Side-chain edits in a minibinder against a bacterial surface antigen

The target is a bacterial surface antigen, with the sequence: MNDHQNEHPIHHDWRTDYSNRPYYGDLQREVPDIDYDRDLRSAYELGERERNLYGENARFEDSEPDLQTKWEEFKADSRLKWEHAKHAIKDAWDKI

The starting minibinder is: SDEGLSPEERRVRRLLERIYELAKELDLSEEENELVIRAYRKAVDKYPEFRKVMRDAAEPYYNYVMKKRREREERERRREEGQ

Here is the predicted structure of the unmutated complex.
């Protein structure tokens, strides 16, 4: 599924976009063999999740302590620490 | 457990819990669940004094919707890899 064939996609396709993001190089330096499903999927899902649950008017900065705690709960096998994961989390948060 | 919720907060929590129960019973499609989430977001933004209780009550429903999305995405990935 891509934007040209579906002008109104339900969800952003992070699997095809994550390596184009401006913070990606920093993530690769922390995890040279970075893998979307292991390392990043949970971060993007967390950002989307919490924005949906808190509403569009909630500010990322006000939610950040909660998100940091939630990251430890949701990271599963991700090798990203909060300081790196937060960029993906915010990216997905901002797309809602 | 009510955790010190006001009577109105308890009513809001029960409403959201009922919505989740119905979504499961009716086996709402992924598109239908996304419409429910969009309506939910409007409600949260309109009633920010209920934001925390709504967030907490909606979380099981959101987990359910995400599970359905992951299952669909996995099926699509397997079809694409099998071509």
């Amino acid at each position: 599924m891509n934007d040209h064939q579906n002008e109104h996609p339900i969800h952003h396709d992070w699997r095809t976009d994550y390596s184009n993001r401006p913070y990606y190089g920093d993530l690769q330096r922390e995890v040279p063999d970075i893998d979307y499903d292991r390392d990043l999927r949970s971060a993007y899902e967390l950002g989307e999740r919490e924005r949906n649950l808190y509403g569009e008017n909630a500010r990322f900065e006000d939610s950040e302590p909660d998100l940091q705690t939630k990251w430890e709960e949701f990271k599963a096998d991700s090798r990203l620490k909060w300081e790196h994961a937060k960029h993906a989390i915010k990216d997905a948060w901002d797309k809602i | 457990s009510d955790e010190g919720l006001s009577p109105e907060e308890r009513r809001v929590r029960r409403l959201l819990e009922r919505i989740y129960e119905l979504a499961k019973e009716l086996d709402l499609s992924e598109e239908e669940n996304e419409l429910v989430i969009r309506a939910y977001r409007k409600a949260v933004d309109k009633y920010p004094e209920f934001r925390k209780v709504m967030r907490d009550a909606a979380e099981p429903y959101y987990n359910y919707v995400m599970k359905k999305r992951r299952e669909r995405e996995e099926r699509e990935r397997r079809r694409e890899e099998g071509q």

All structures and binding effects described here are computed predictions rather than measurements.

The first variant combines A43L in binder helix 2 with R70Y in helix 3. A43 has no steady target contact, while R70 forms a salt bridge with target E45 but lies near the like charge of target R41. The variant comes out ahead in the prediction and becomes the current lead. L43 makes no steady contact either, and Y70 only grazes target R41. Elsewhere, binder I37 gains contact with target I10, and binder R41 hydrogen-bonds to the backbone of target P9 and I96. Reduced repulsion or better seating may help, but neither edit can be credited alone.

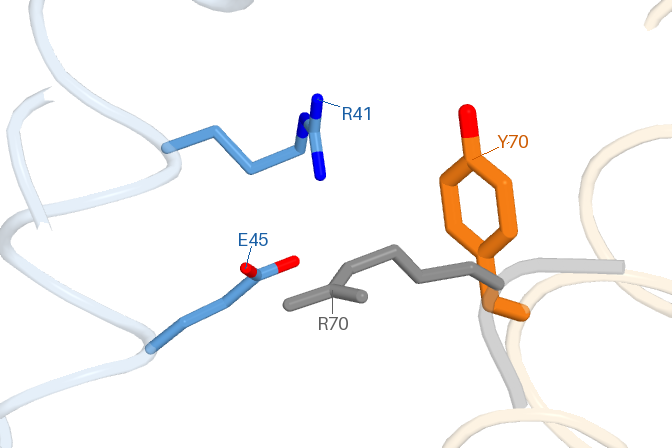
R70Y near target R41 and E45, with the old side chain in gray, the new one in orange and target residues in blue. The close-ups each come from a single predicted structure, whose polar contacts are dashed; only those that persist from model to model count as bonds in the text.

The next variant pairs D45L with Y70P. D45, in helix 2, rests against the target's G55–N57 loop and hydrogen-bonds to the backbone of E56 and N57; Y70 brushes target R41. In the prediction this pair falls far behind the current lead. The binder shifts, L45 touches only target N57, and P70 has no steady contact. Leucine cannot make aspartate's side-chain hydrogen bonds, and proline tends to break helices, so either could be responsible.

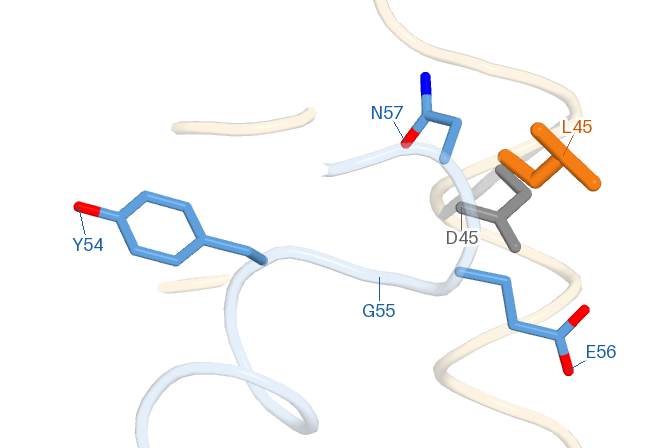
D45L beside target Y54, G55, E56 and N57.

R55Q and V65L both alter helix 3. R55 forms a salt bridge with target E50 and lies against L53, close to the positive R49 and K70, while V65 just reaches target I10. The variant comes out far behind in the prediction. Q55 touches target L53 and Y54 but not E50, and L65 has no steady partner. Losing the polar link to E50 is a plausible cost, though the edits are not separated.

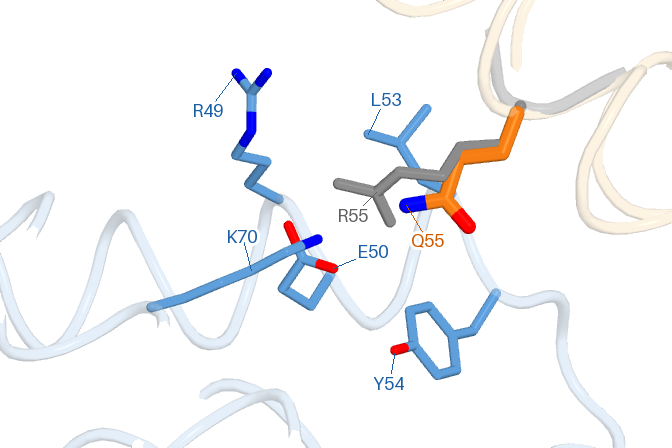
R55Q among target R49, E50, L53, Y54 and K70.

Another variant combines Y40R with R55F. Y40, in helix 2, leans on target L53 and hydrogen-bonds to its backbone, and R55 meets the same leucine while pairing with target E50. The prediction puts this variant far behind. No reliable binding arrangement emerges, so its contacts cannot be read. Disturbing two neighbours of L53 at once may be too much.

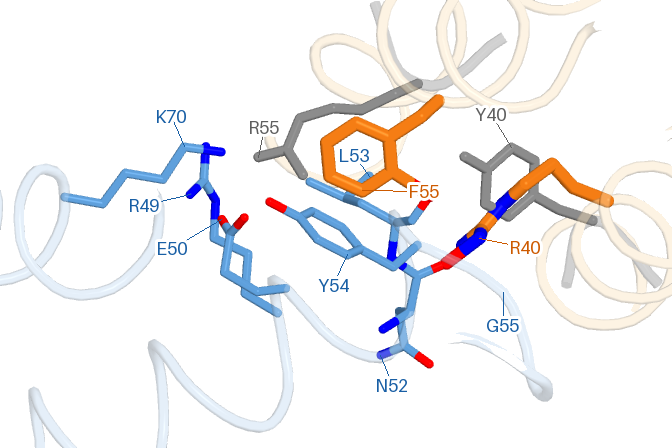
R55F and Y40R, with target R49, E50, N52, L53 and Y54.

Y62D replaces a helix 3 tyrosine that covers target R49, N52 and L53. It comes out behind the current lead in the prediction. D62 hydrogen-bonds to N52 and still touches L53, but it loses R49, and the binder moves so that its E34 and I37 leave target I10. A short carboxylate probably cannot replace the ring's broad surface.

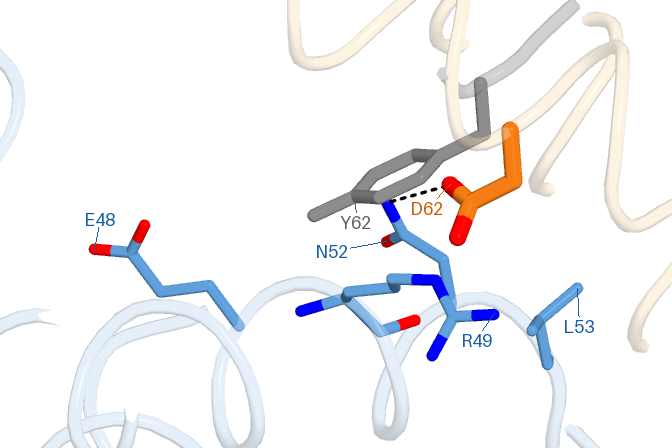
Y62D facing target E48, R49, N52 and L53.

E34V and Y40M are made together in helix 2, where E34 touches target I10 and Y40 contacts both the side chain and backbone of target L53. This pair ends up behind in the prediction. V34 keeps I10 and M40 keeps L53, but methionine has no hydroxyl for the backbone hydrogen bond. That loss may matter, although a cost from E34V cannot be excluded.

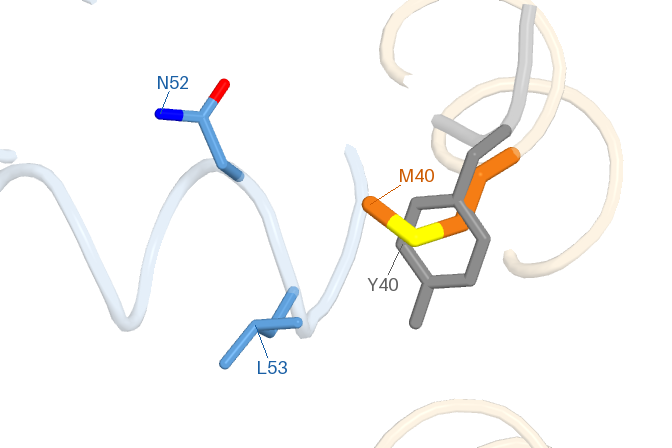
Y40M next to target N52 and L53.

Y62W puts a larger ring where tyrosine spans target R49, N52 and L53. The prediction places it behind the current lead. W62 contacts target E48, R49 and N52 but no longer L53, and binder R41 loses its hydrogen bonds to the target backbone. The site seems to need a particular shape, which extra aromatic bulk does not supply.

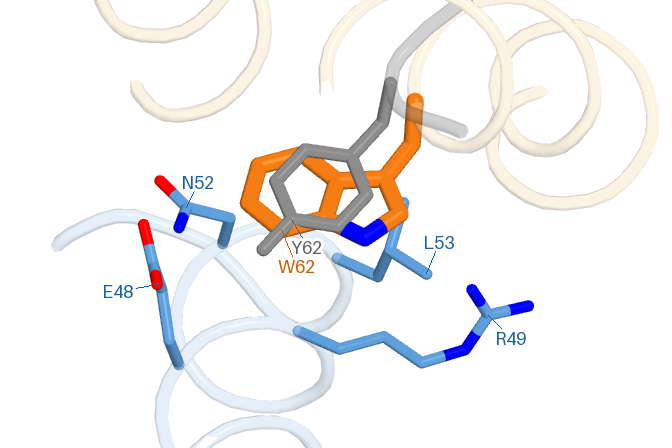
Y62W against target E48, R49, N52 and L53.

Y62W is then combined with Y40V, replacing both tyrosines that touch target L53. The variant comes out behind in the prediction. V40 has no steady target contact, W62 again sits on target E48, R49 and N52, and the binder shifts, with its E34 gaining hydrogen bonds to target I10 and H11. Leaving L53 without either partner is a likely cost, but Y62W already trails alone, so the share of Y40V is uncertain.

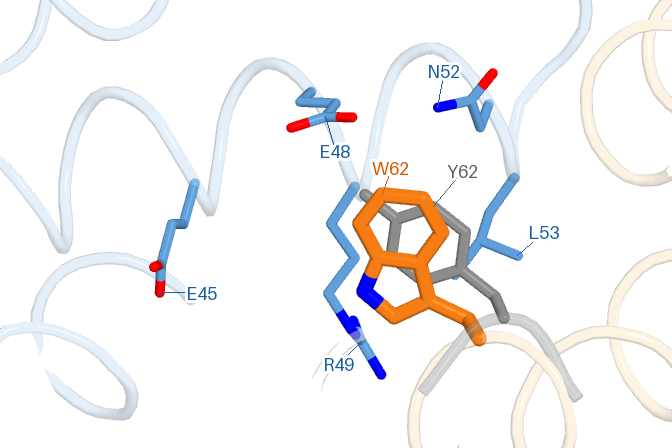
Y62W with target E45, E48, R49, N52 and L53.

R38T and R41N shorten two arginines in binder helix 2. R38 skims target E7, H8 and I10. R41 rests on target N52 and E56 and hydrogen-bonds to N52 and the backbone of P9 and I96. Here the prediction leaves the variant far behind. T38 loses steady contact, N41 scarcely reaches N52, and the binder moves, giving up contacts with target I10 and H11. The shorter side chains probably cannot bridge these separate target segments.

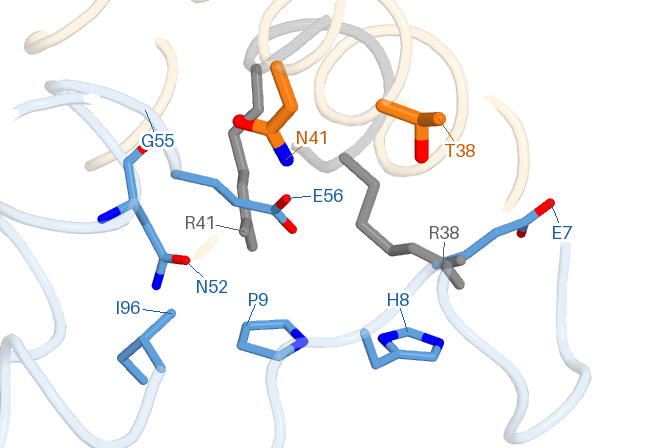
R41N and R38T near target E7, H8, P9, N52, E56 and I96.

R41M changes only the binder arginine that links target P9, N52, E56 and I96. It comes out about level in the prediction, and the current lead is kept. M41 makes none of the hydrogen bonds but lies across target R51, N52, G55 and E56. Broad packing by a long, neutral side chain apparently compensates, suggesting that positive charge is dispensable here.

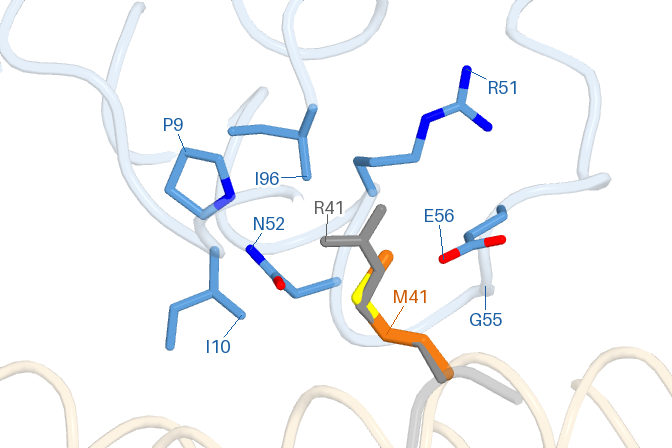
R41M with target P9, R51, N52, G55, E56 and I96.

R41K keeps the charge of that arginine, with its contacts from target P9 to E56 at stake. Lysine comes out behind in the prediction. K41 still touches and hydrogen-bonds to target N52, but loses E56 and both backbone bonds. Since arginine and methionine each reach E56 as well as N52, coverage of this surface seems more important than charge.

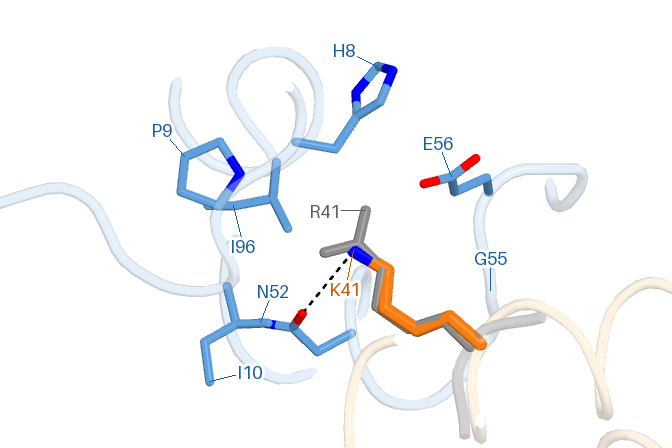
R41K with target P9, N52, G55, E56 and I96.

R55L is paired with R77D in helix 3. R55 contacts target E50 and L53, while R77 sits near the like charge of target R15. The combination lands far behind in the prediction, and no dependable model of the complex results. Leucine, like phenylalanine, offers E50 no polar partner, which may contribute, but the effect of R77D is unknown.

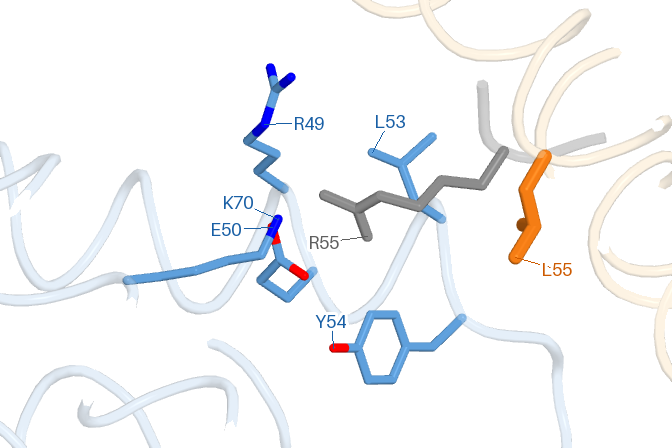
R55L among target R49, E50, L53, Y54 and K70.

Y62H and E74K also lie in helix 3. Y62 covers target R49, N52 and L53, whereas E74 has no steady contact. In the prediction the variant comes out behind. H62 touches only L53, K74 stays off the target, and binder Y40 loses its hydrogen bond to the L53 backbone. E74K may play a part, but every replacement tried at position 62 drops at least one of tyrosine's three partners and trails the current lead.

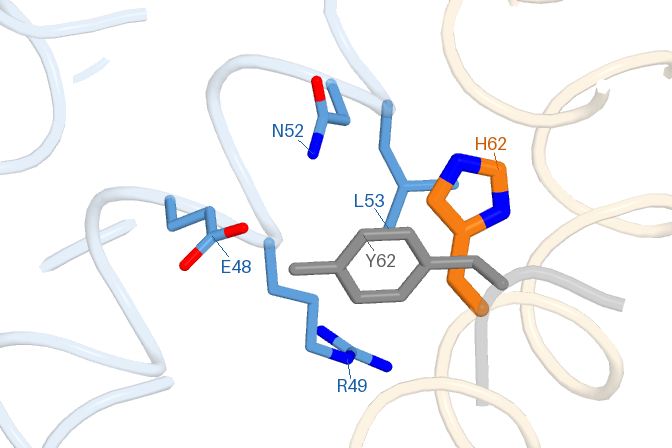
Y62H facing target E48, R49, N52 and L53.

M66I and R69T sit about a turn apart in helix 3, where M66 grazes target I10 and R69 rests on target H11. Together they come out ahead in the prediction, and both are carried into the current lead. I66 and T69 each contact H11, and binder Y70 now meets target H11 and E45. Compact, branched side chains may fit more snugly around the histidine, though their separate contributions are unresolved.

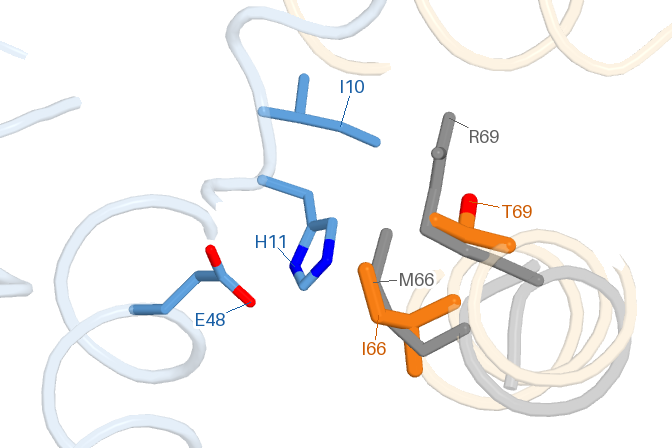
M66I and R69T near target I10, H11 and E48.

R51K alters a helix 3 arginine that touches target Y54 and hydrogen-bonds to its backbone. The prediction has it roughly level, so the current lead retains arginine. K51 keeps the hydrogen bond but loses the packing, which suggests that the latter contributes little.

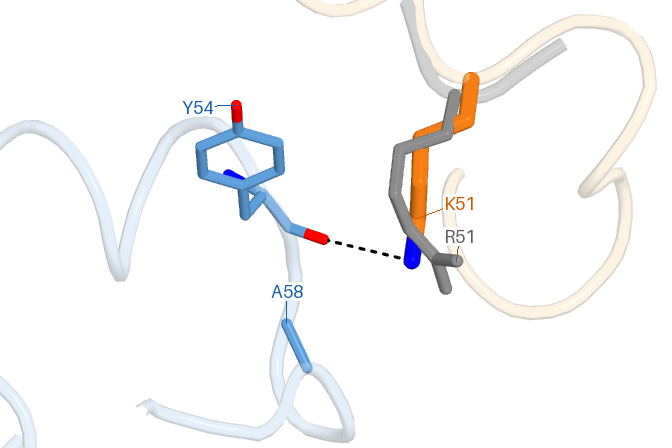
R51K beside target Y54 and A58.

E73Y replaces a helix 3 glutamate that hydrogen-bonds to target H11 and touches both H11 and the similarly charged D13. The edit comes out behind in the prediction. Y73 keeps these contacts and removes the charge repulsion, so the local interactions do not explain the result. Binder Y70 does lose contact with H11, perhaps because the two rings compete for space.

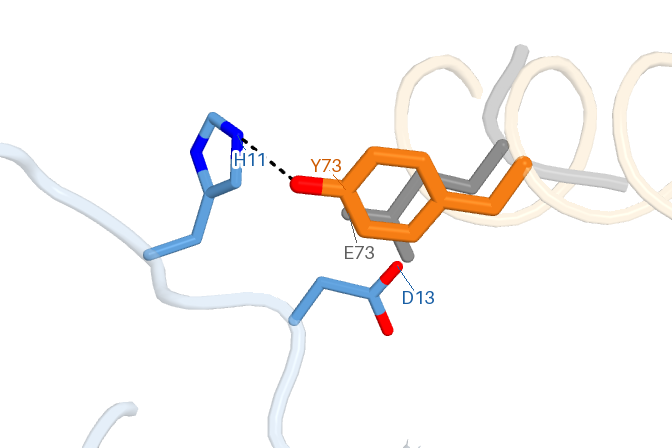
E73Y beside target H11 and D13.

R55Y changes the arginine that pairs with target E50, lies on L53 and Y54, and sits near the positive R49 and K70. This variant comes out ahead in the prediction and becomes the current lead. Y55 packs against target E50 and L53 and hydrogen-bonds to both E50 and K70. Its hydroxyl can donate and accept hydrogen bonds, so it probably preserves the link to E50 while turning repulsion from K70 into a favorable contact. The glutamine variant lacked that link, and phenylalanine and leucine cannot form it, although each was accompanied by another edit.

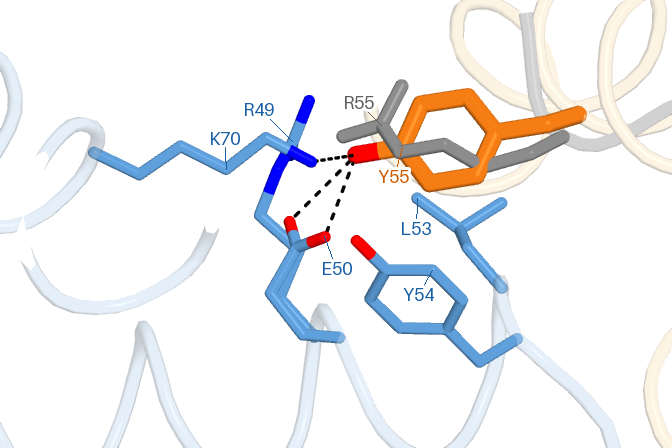
R55Y among target R49, E50, L53, Y54 and K70.

The best design overall carries A43L, R55Y, M66I, R69T and R70Y. It comes out far ahead of the starting design in the prediction, with a confidently modelled interface.

Its sequence is: SDEGLSPEERRVRRLLERIYELAKELDLSEEENELVIRAYRKLVDKYPEFRKVMYDAAEPYYNYVIKKTYEREERERRREEGQ

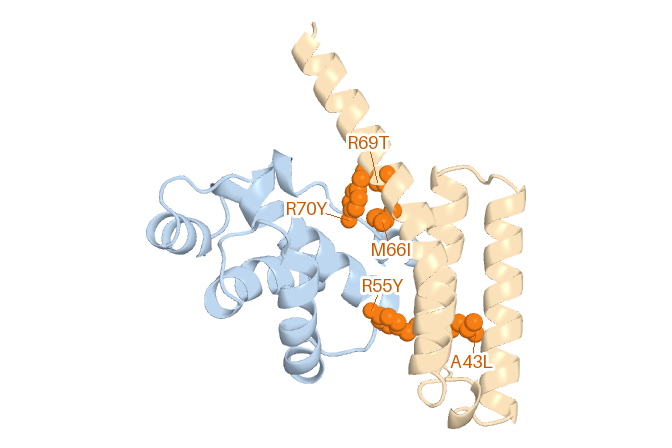
The final complex, with the target in pale blue, the binder in pale orange and side chains that differ from the start as orange spheres.

The predictions favor a binder that surrounds target L53 with tyrosines at positions 40, 55 and 62. Y40 adds a backbone hydrogen bond, Y55 engages target E50 and K70, and Y62 extends over target R49 and N52, with binder E59 and N63 supplying polar partners for R49. Position 41 suits a long side chain that reaches both target N52 and E56, either arginine or methionine. The target's Y54–N57 stretch offers backbone hydrogen bonds to aspartate at binder position 45 and to arginine or lysine at 51. Around target I10 and H11, the favored set is E34, I37, I66, T69, Y70 and E73.

The predictions disfavor lysine at binder position 41, aspartate or tryptophan at 62, and tyrosine at 73. Paired edits also argue, less directly, against shortening residue 41, replacing Y40, D45 or Y62, leaving target E50 without a polar partner at 55, and putting proline into helix 3.